# Engineering an antibody Fv against ISY1

The target is pre-mRNA-splicing factor ISY1 homolog: MPHSQERRPFLASECNELPKAEKWRRQIISEISKKVAQIQNAGLGEFKIRDLNDEINKLLREKGHWEVRIKELGGPDYRVRI

The starting Fv, numbered sequentially along each chain, is: VH: EVQLVESGGGLVQPGGSLRLSCEASEIFTRILQNNWVRQAPGKGLEWVSIIDSDGDTDYADSVKGRFTISRDNSKNTMYLQMNSLRAEDTAVYYCARQVTEFIFGFWGQGTLVTVSS VL: QSVLTQPPSVSAAPGQKVTISCSGSSSNIESYSVSWYQQLPGTAPKLLIYDNDMRYSGIPDRFSGSKSGTSATLGITGLQTGDEADYYCGTGDKSLDTLVFGGGTKLTVL

Here is the predicted structure of the unmutated complex.
Amino acid sequence: MPHSQERRPFLASECNELPKAEKWRRQIISEISKKVAQIQNAGLGEFKIRDLNDEINKLLREKGHWEVRIKELGGPDYRVRI
Amino acid sequence: EVQLVESGGGLVQPGGSLRLSCEASEIFTRILQNNWVRQAPGKGLEWVSIIDSDGDTDYADSVKGRFTISRDNSKNTMYLQMNSLRAEDTAVYYCARQVTEFIFGFWGQGTLVTVSS
Amino acid sequence: QSVLTQPPSVSAAPGQKVTISCSGSSSNIESYSVSWYQQLPGTAPKLLIYDNDMRYSGIPDRFSGSKSGTSATLGITGLQTGDEADYYCGTGDKSLDTLVFGGGTKLTVL
């Protein structure tokens, strides 16, 4: 099979390989950090800030699903605020 | 522009009480996990307390039973009620928002609390 | 005293490289993601590195992070006088059931 652009699965349950689930979790963290940094930039309008915040909240929910899946696959428990 | 602004610091005697506030724009009420982190003069950072998106709280052992973290999402404000203050509580108190585990991407400017006779 | 041990100070000339270590245990660095923070004099901490080795947005690539076992390392190349600051590692600790920061390292650029 030639090179393929692998996209993060819509559902975390579709991923059965711990290393790939960890890769997707790190990708989500990177997306969150980029959006958080964008909010910190001066000059954004209130609507853009609200859109970024909504995107961050959606990404945080998705990250939670991947963390559950990682635990199911035998990986670490990332809900560390315990 | 989005900022975290602490207030309520000051001079207080041992055994006294003080309430710190951390105000953010309305948009920040949707960013999870709110923390207080303190720094004694000339010392390092010390985590104090957290309140998460579900309202669950936790505290460092050194402040359990004396400090209470709370929030009012309608005002985009987090609070730290500090009771039975001791000299060792003297520090700059920062609010810091944890976007995800151990990523403290937002910090306020800090407010100084001095506990002295 | 922190459960994460950092050297109290490091120094190097402009243009040179330094590393700052953060030593912990299986209850913290080995188990959880490590972040690094820069605190310039008189300012609040600023996030440099998250998730062990990821640069935060806007952080130049001369800052790098790594983790091996119970230790984490911040690397800074091409030192500038503006890098003179205190540097902290941070992570969770499952034995203490809390968030912890290292004791901090003062970087002096000679």
């Amino acid at each position: 099979m030639p090179h393929s652009q692998e996209r993060r699965p819509f559902l975390a349950s579709e991923c059965n390989e711990l290393p790939k689930a960890e890769k997707w979790r790190r990708q989500i963290i990177s997306e969150i950090s980029k959006k958080v940094a964008q909010i910190q930039n001066a000059g954004l309008g209130e609507f853009k800030i609200r859109d970024l915040n909504d995107e961050i909240n959606k990404l945080l929910r998705e990250k939670g699903h991947w963390e559950v899946r990682i635990k199911e696959l035998g990986g670490p428990d990332y809900r560390v605020r315990i | 522009e989005v900022q975290l602004v602490e207030s309520g610091g000051g001079l207080v005697q041992p055994g006294g009480s003080l309430r710190l506030s951390c105000e953010a724009s309305e948009i920040f009420t949707r960013i999870l996990q709110n923390n207080w982190v303190r720094q004694a003069p000339g010392k390092g950072l010390e985590w104090v307390s957290i309140i998460d998106s579900d309202g669950d709280t936790d505290y460092a052992d050194s402040v359990k039973g004396r400090f209470t973290i709370s929030r009012d999402n309608s005002k985009n404000t987090m609070y730290l009620q500090m009771n039975s203050l001791r000299a060792e509580d003297t520090a700059v108190y920062y609010c810091a928002r944890q976007v995800t585990e151990f990523i403290f991407g937002f910090w306020g400017q800090g407010t100084l609390v001095t506990v002295s006779s | 005293q922190s459960v994460l041990t950092q050297p109290p100070s490091v120094s190097a000339a402009p243009g040179q490289k330094v590393t700052i270590s953060c030593s912990g245990s299986s209850s913290n660095i080995e188990s959880y993601s490590v972040s690094w923070y820069q605190q310039l004099p008189g300012t609040a901490p600023k996030l440099l590195i998250y998730d062990n080795d990821m640069r935060y947005s806007g952080i130049p690539d001369r800052f790098s992070g790594s983790k091996s076992g119970t230790s984490a390392t911040l690397g800074i190349t091409g030192l500038q006088t503006g890098d003179e600051a205190d540097y902290y590692c941070g992570t969770g600790d499952k034995s203490l059931d809390t968030l912890v920061f290292g004791g901090g390292t003062k970087l002096t650029v000679l």

All structures here are modeled, so every effect on binding is a prediction rather than a measurement.

## The CDR1 loops and the VL framework

The first variant combines VH Arg30Lys and VL Ser31Arg. VH Arg30 grazes target Arg50, Asp54 and Asn57, while VL Ser31 has no stable contact. With these substitutions, the predicted interaction is undisturbed, and the starting design remains the running best. VH Lys30 only brushes target Asn57 and VL Arg31 finds no partner, suggesting that both positions are peripheral.

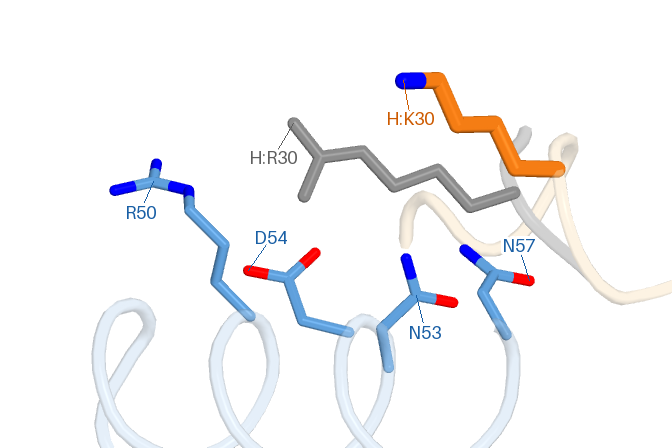
VH Arg30Lys, with the old side chain gray, the new one orange, and target Arg50, Asn53, Asp54 and Asn57 blue. Here and below, any dashes link polar atoms that lie close in one sampled model; the text follows the consensus of the predictions, so the two can differ.

VH Asp58Tyr replaces a residue skimming target Arg81, and VL Tyr50Asn replaces a framework ring lying against target Ile29 and Ser33. Once both are introduced, the Fv is predicted to be neither a tighter nor a weaker binder. VL Asn50 preserves a hydrogen bond to target Ser33, and VL Met54 now covers target Ile29, perhaps compensating for the ring. VH Tyr58 rests against target Arg81.

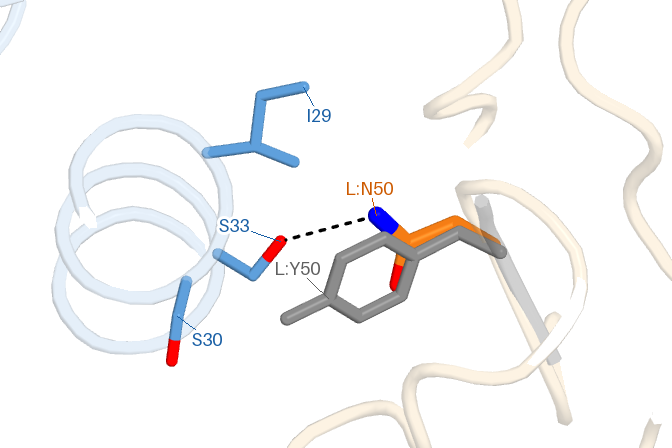
VL Tyr50Asn beside target Ile29, Ser30 and Ser33.

## CDR-H1, CDR-H3 and their VL neighbors

Next come VH Leu32Phe and Gly105Ala. The leucine has no stable contact, and the glycine makes a backbone hydrogen bond to target Gln40. Bearing these substitutions, the Fv is predicted to bind far more strongly and becomes the running best. VH Ala105 keeps the bond, Phe32 grazes target Val36 and Asn53, and VH Ile31 and Thr100 gain packing against target Asn53 and Leu60, respectively. The loops may be better seated, though neither substitution can be credited alone.

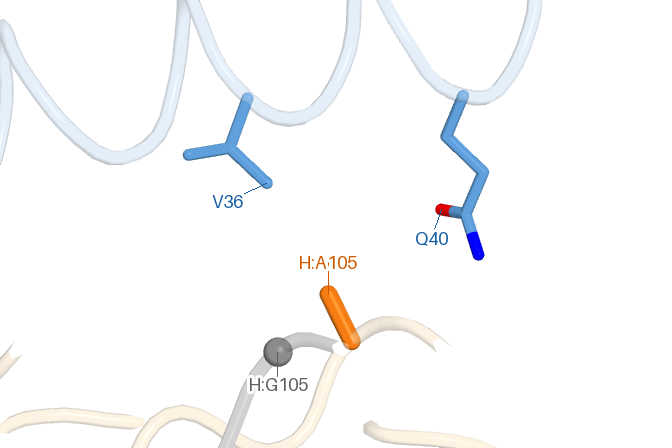
VH Gly105Ala beside target Val36 and Gln40.

VH Thr100Arg is paired with VL Asp97Ile. The threonine contacts target Ile32 and Leu60 and hydrogen-bonds to Lys63, while the aspartate brushes target Arg81 and Ile82. This variant is predicted to be a far poorer binder than the running best. No reliable pose emerges, but a long, positive arginine plausibly fits badly beside target Lys63.

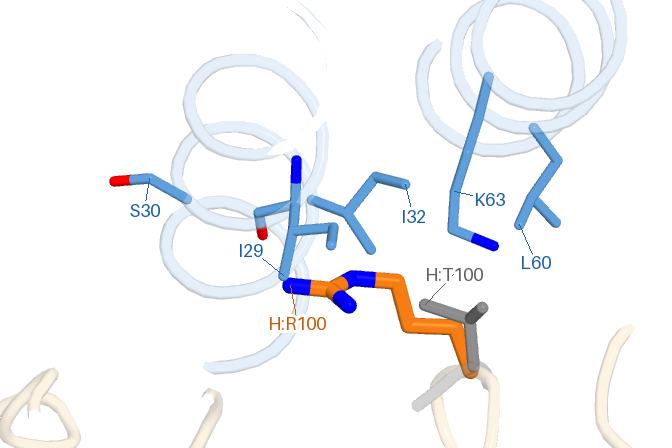
VH Thr100Arg, overlaid on the earlier pose, with target Ile29, Ser30, Ile32, Leu60 and Lys63.

VH Ile31Pro and Glu101Pro alter both loops. The isoleucine lies against target Asn53, Ile56 and Asn57. The glutamate touches target Ile29 and forms salt bridges with Arg25 and Lys63, but sits near the negative Glu67. The model indicates improved binding, and both prolines are carried forward. VH Pro31 retains the isoleucine's partners, Pro101 keeps only target Ile29, and VH Phe32 settles against target Val36. Proline restricts the backbone, so stiffer loops and relief of charge repulsion may outweigh the lost salt bridges.

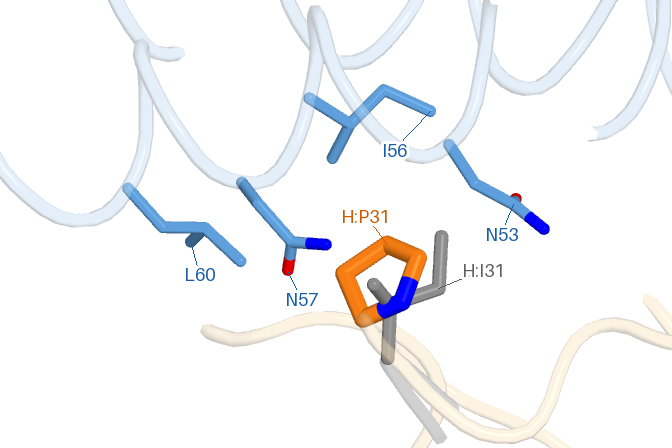
VH Ile31Pro beside target Asn53, Ile56, Asn57 and Leu60.

VH Gln33Tyr and VL Tyr56Met each replace a hydrogen-bonding residue. The glutamine bonds to the backbone of target Arg81. The tyrosine covers target Val36 and Ala37, bonding to Gln40 and the Ala37 backbone. Due to these substitutions, the predicted interaction is severely undermined. The pose is uncertain, but methionine cannot reproduce the tyrosine's ring or hydroxyl, which may contribute.

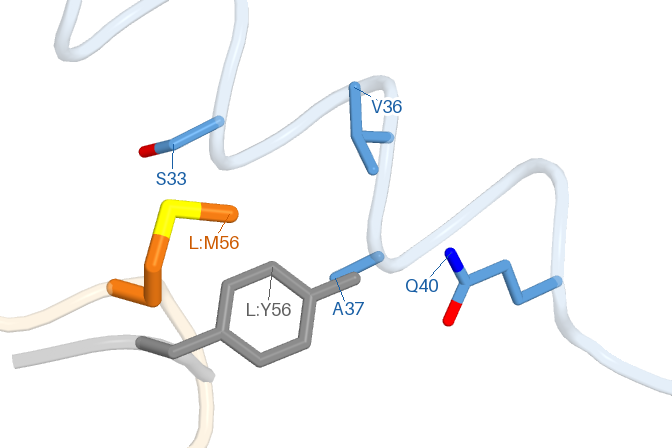
VL Tyr56Met beside target Ser33, Val36, Ala37 and Gln40.

VH Phe28Leu and Thr29Gly change adjacent residues, the first grazing target Asn53 and the second lacking a stable contact. Once they are introduced, the Fv becomes a tighter binder in the model and is the new running best. VH Gly29 makes a backbone hydrogen bond to target Asn53, VH Phe32 reaches target Ile56, and VH Leu28 stays marginal. Glycine may permit a backbone turn that brings the loop closer.

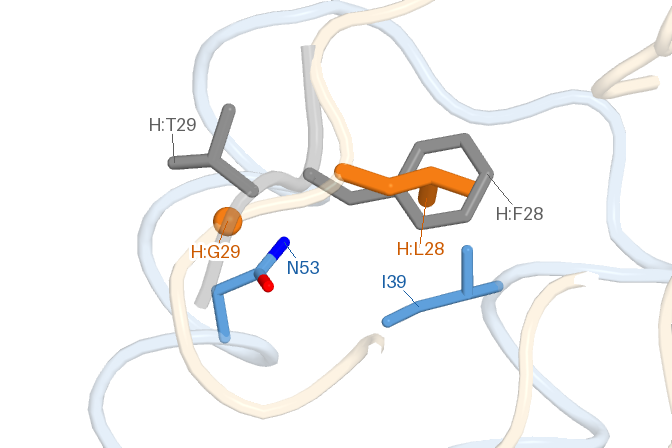
VH Phe28Leu and Thr29Gly beside target Ile39 and Asn53.

VH Arg30Lys returns with VH Gln33Lys. The arginine now skims target Asn53 and Asn57, and the glutamine skims target Arg81. Bearing both lysines, the Fv is expected to bind with unchanged strength, and neither is retained. VH Lys30 leans on target Asn57, while VH Lys33 makes only glancing contact. Target Arg81 trades its salt bridge with VH Asp52 for one with VL Asp97, so gains may offset losses.

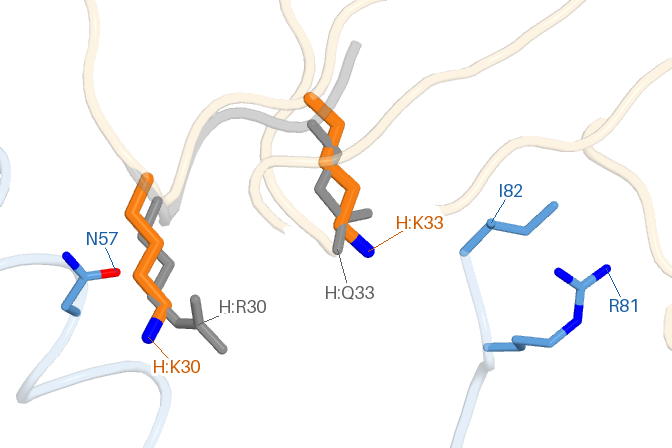
VH Arg30Lys and Gln33Lys beside target Asn57, Arg81 and Ile82.

VH Arg30Lys and VL Ser31Arg are then retried on the running best, where the arginine grazes target Asn53 and Asn57 and the serine brushes target Tyr78. Predicted binding is on par with the running best. VH Lys30 again meets target Asn57, possibly balancing the loss of the VH Gly29 hydrogen bond, and VL Arg31 remains at the fringe.

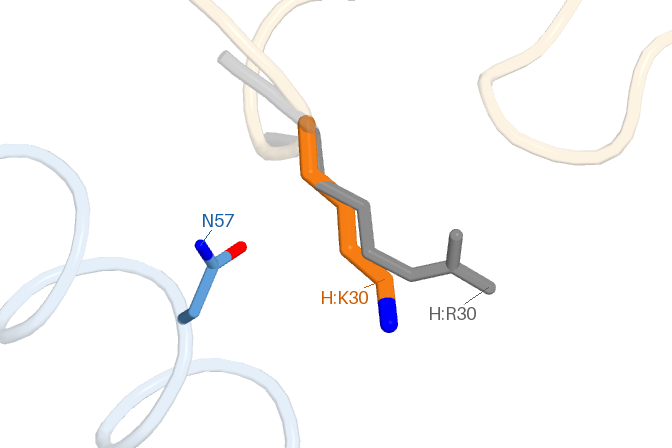
VH Arg30Lys beside target Asn57.

## The CDR2 loops and surrounding contacts

VH Thr57Ser accompanies VL Tyr56Ser. The threonine grazes target Arg81, and the tyrosine hydrogen-bonds to target Ala37 and Gln40. The model reports greatly impaired binding. Neither serine holds a contact, and the VH Gly29 hydrogen bond and VH Asp58 salt bridge disappear. Serine has a hydroxyl but is probably too short to place it where the tyrosine does.

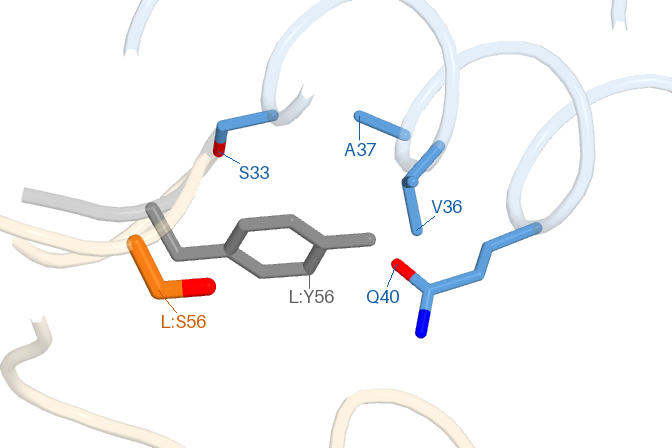
VL Tyr56Ser beside target Ser33, Val36, Ala37 and Gln40.

VH Gly29Leu and Ile50Pro replace the glycine bonded to target Asn53 and an isoleucine resting on target Arg81. Due to this pair, the modeled interaction is sharply weakened. Both contacts vanish, and VH Pro31 leaves target Asn53 and Ile56. Leucine may disfavor the glycine's turn, or proline may distort the strand leading into CDR-H2.

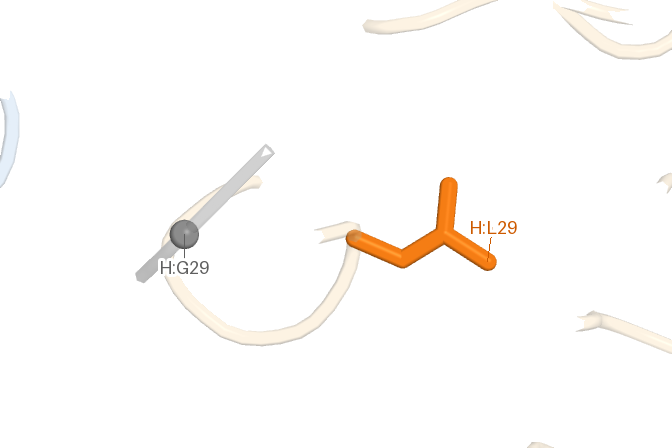
VH Gly29Leu, with the old binder overlaid on the new pose and no target residue near enough to draw.

VH Phe106Asp comes with VL Ser57Arg. The phenylalanine lies against target Ile39 and Gln40, and the serine skims target Ala37. Once these substitutions are introduced, the Fv is predicted to be a much weaker binder. It has no dependable pose, but exchanging a ring for a charge beside hydrophobic target Ile39 is a likely cost.

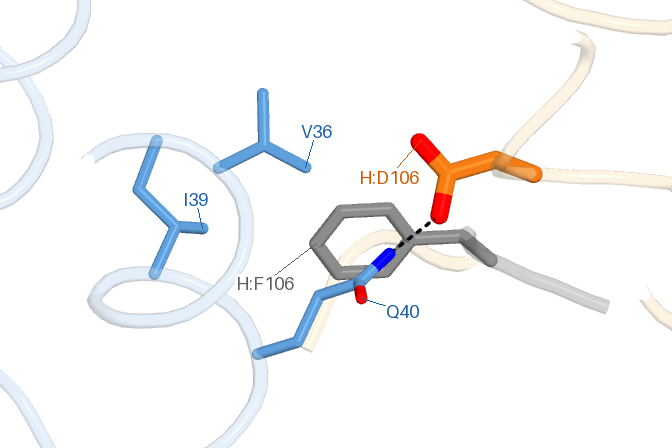
VH Phe106Asp beside target Val36, Ile39 and Gln40.

VH Asp58Phe and VL Leu99Val alter a salt bridge to target Arg81 and a contact with target Ile82, respectively. Bearing both, the Fv binds with about the same predicted strength, so the running best stands. VH Phe58 covers both target residues as VL Val99 recedes, suggesting that nonpolar packing can stand in for charge pairing here.

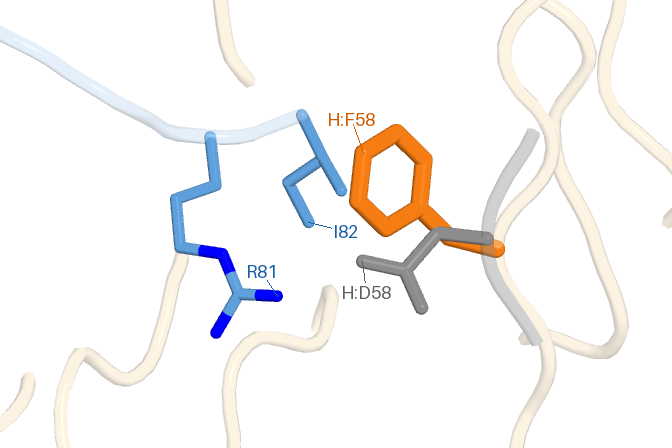
VH Asp58Phe beside target Arg81 and Ile82.

VH Val99Ile is combined with VL Asp51Ser. The valine contacts target Leu60. The aspartate touches target Ile29 and holds target Arg26 through a salt bridge and a backbone hydrogen bond. The prediction is a far poorer binder than the running best. Without a trustworthy pose, lost charge pairing and crowding by the larger isoleucine both remain possible causes.

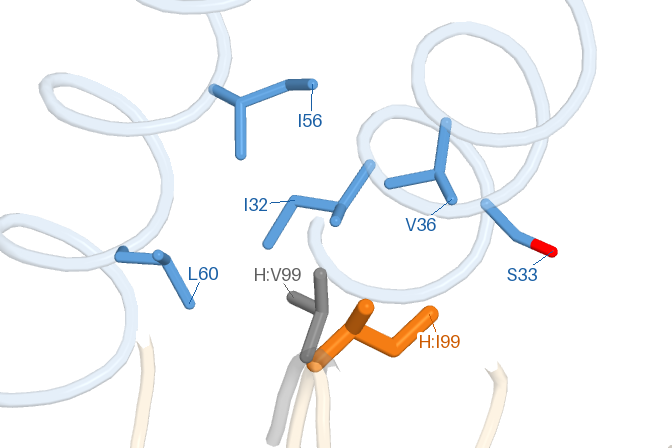
VH Val99Ile beside target Ile32, Ser33, Val36, Ile56 and Leu60.

VL Asp51Tyr and Tyr56Phe change the aspartate paired with target Arg26 and the tyrosine bonded to target Ala37 and Gln40. Modeling gives greatly impaired binding. Both new rings still touch the target, VL Tyr51 at target Arg26 and Ile29, and VL Phe56 at target Ser33, Val36 and Ala37. The salt bridge and hydrogen bonds are gone, however, and packing apparently cannot replace them.

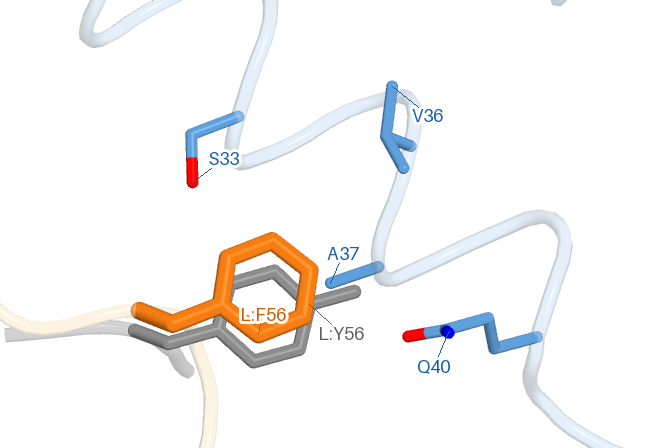
VL Tyr56Phe beside target Ser33, Val36, Ala37 and Gln40.

## The target's C-terminal loop and helices

VH Asp52Ser and VL Tyr32His affect a salt bridge to target Arg81 and packing against target Tyr78. With these substitutions, the computed interaction is essentially undisturbed, and the running best is kept. VH Ser52 loses contact, but VL Asp97 pairs with target Arg81 and VL His32 meets target Val80. This target loop seems to accept alternative partners.

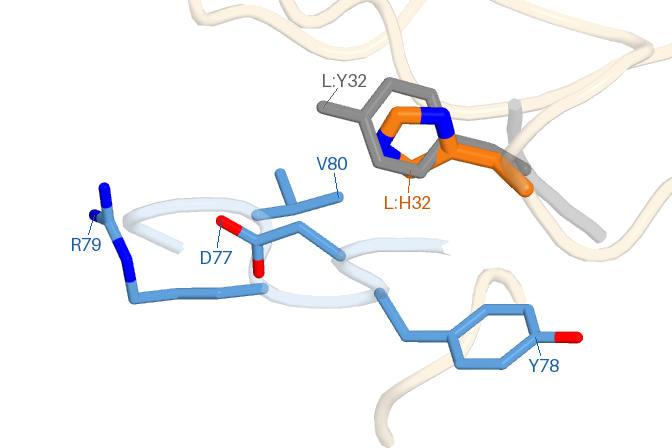
VL Tyr32His beside target Asp77, Tyr78, Arg79 and Val80.

VH Pro31Arg and Pro101Gly replace one proline lying on target Asn53, Ile56, Asn57 and Leu60 and another touching target Ile29. Once they are introduced, the Fv becomes a much weaker binder in the model. VH Arg31 loses target Asn53 and Ile56 and approaches the positive target Arg61, while VH Gly101 leaves target Ile29. Lost packing, repulsion and looser loops may all contribute.

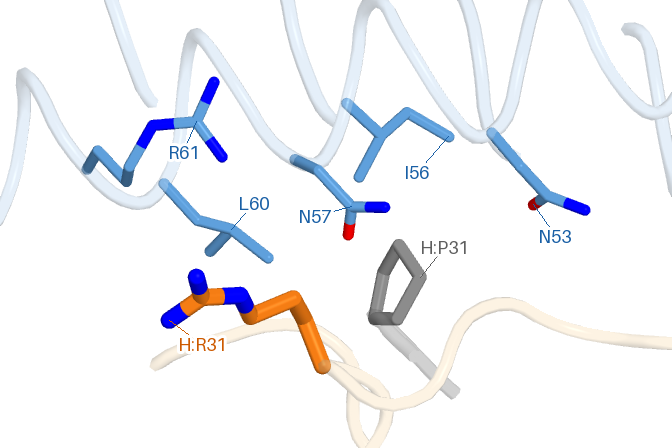
VH Pro31Arg beside target Asn53, Ile56, Asn57, Leu60 and Arg61.

VH Thr57Glu and VL Asp51Ile replace the threonine grazing target Arg81 and the aspartate holding target Arg26. Bearing these substitutions, the Fv is predicted to bind far less strongly. VH Glu57 stays marginal. VL Ile51 keeps the backbone hydrogen bond and touches target Arg26 and Ile29, which points to the missing salt bridge, although CDR-H1 also loses contacts.

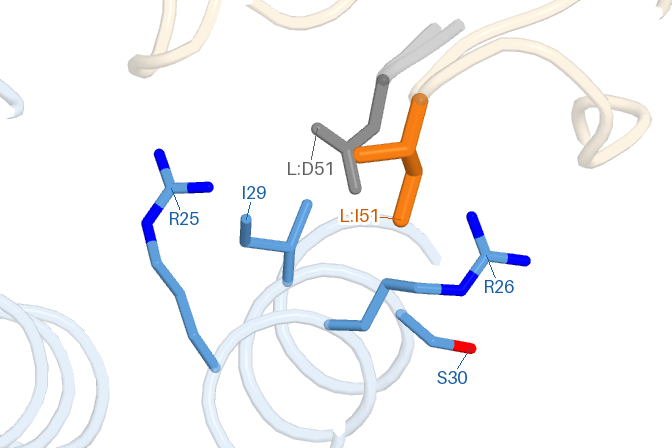
VL Asp51Ile beside target Arg25, Arg26, Ile29 and Ser30.

## The whole interface

The best design carries VH Phe28Leu, Thr29Gly, Ile31Pro, Leu32Phe, Glu101Pro and Gly105Ala, with VL unchanged. Its interface is confidently modeled, and it is predicted to bind far better than the starting Fv.

Its sequence is: VH: EVQLVESGGGLVQPGGSLRLSCEASEILGRPFQNNWVRQAPGKGLEWVSIIDSDGDTDYADSVKGRFTISRDNSKNTMYLQMNSLRAEDTAVYYCARQVTPFIFAFWGQGTLVTVSS VL: QSVLTQPPSVSAAPGQKVTISCSGSSSNIESYSVSWYQQLPGTAPKLLIYDNDMRYSGIPDRFSGSKSGTSATLGITGLQTGDEADYYCGTGDKSLDTLVFGGGTKLTVL

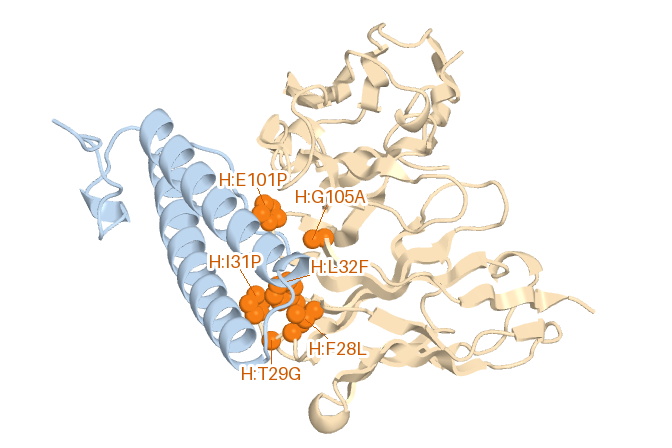
The final complex, with the target pale blue, the binder pale orange and the side chains that differ from the start as orange spheres.

Along the target's helices, the predictions favor nonpolar residues on well-shaped VH loops. In CDR-H1, Gly29 supplies a backbone bond to target Asn53, while VH Pro31 and aromatic Phe32 cover the patch around target Val36, Ile39, Ile56 and Leu60. In CDR-H3, Pro101 meets target Ile29, and small VH Ala105 and aromatic Phe106 engage the area of target Ile39 and Gln40. Because substitutions come in pairs, these individual roles are inferences.

In VL, the predictions favor specific polar contacts: a negative Asp51 for target Arg26, and Tyr56, with both ring and hydroxyl, for target Ala37 and Gln40. Every variant that changes either is predicted to bind far worse. VH 30, VL 31 and the salt bridges to target Arg81 appear more tolerant.

The predictions argue against arginine at VH 31 or 100, near target Arg61 and Lys63, against a negative charge at VH 106, and against combining a bulky VH 29 with proline at VH 50.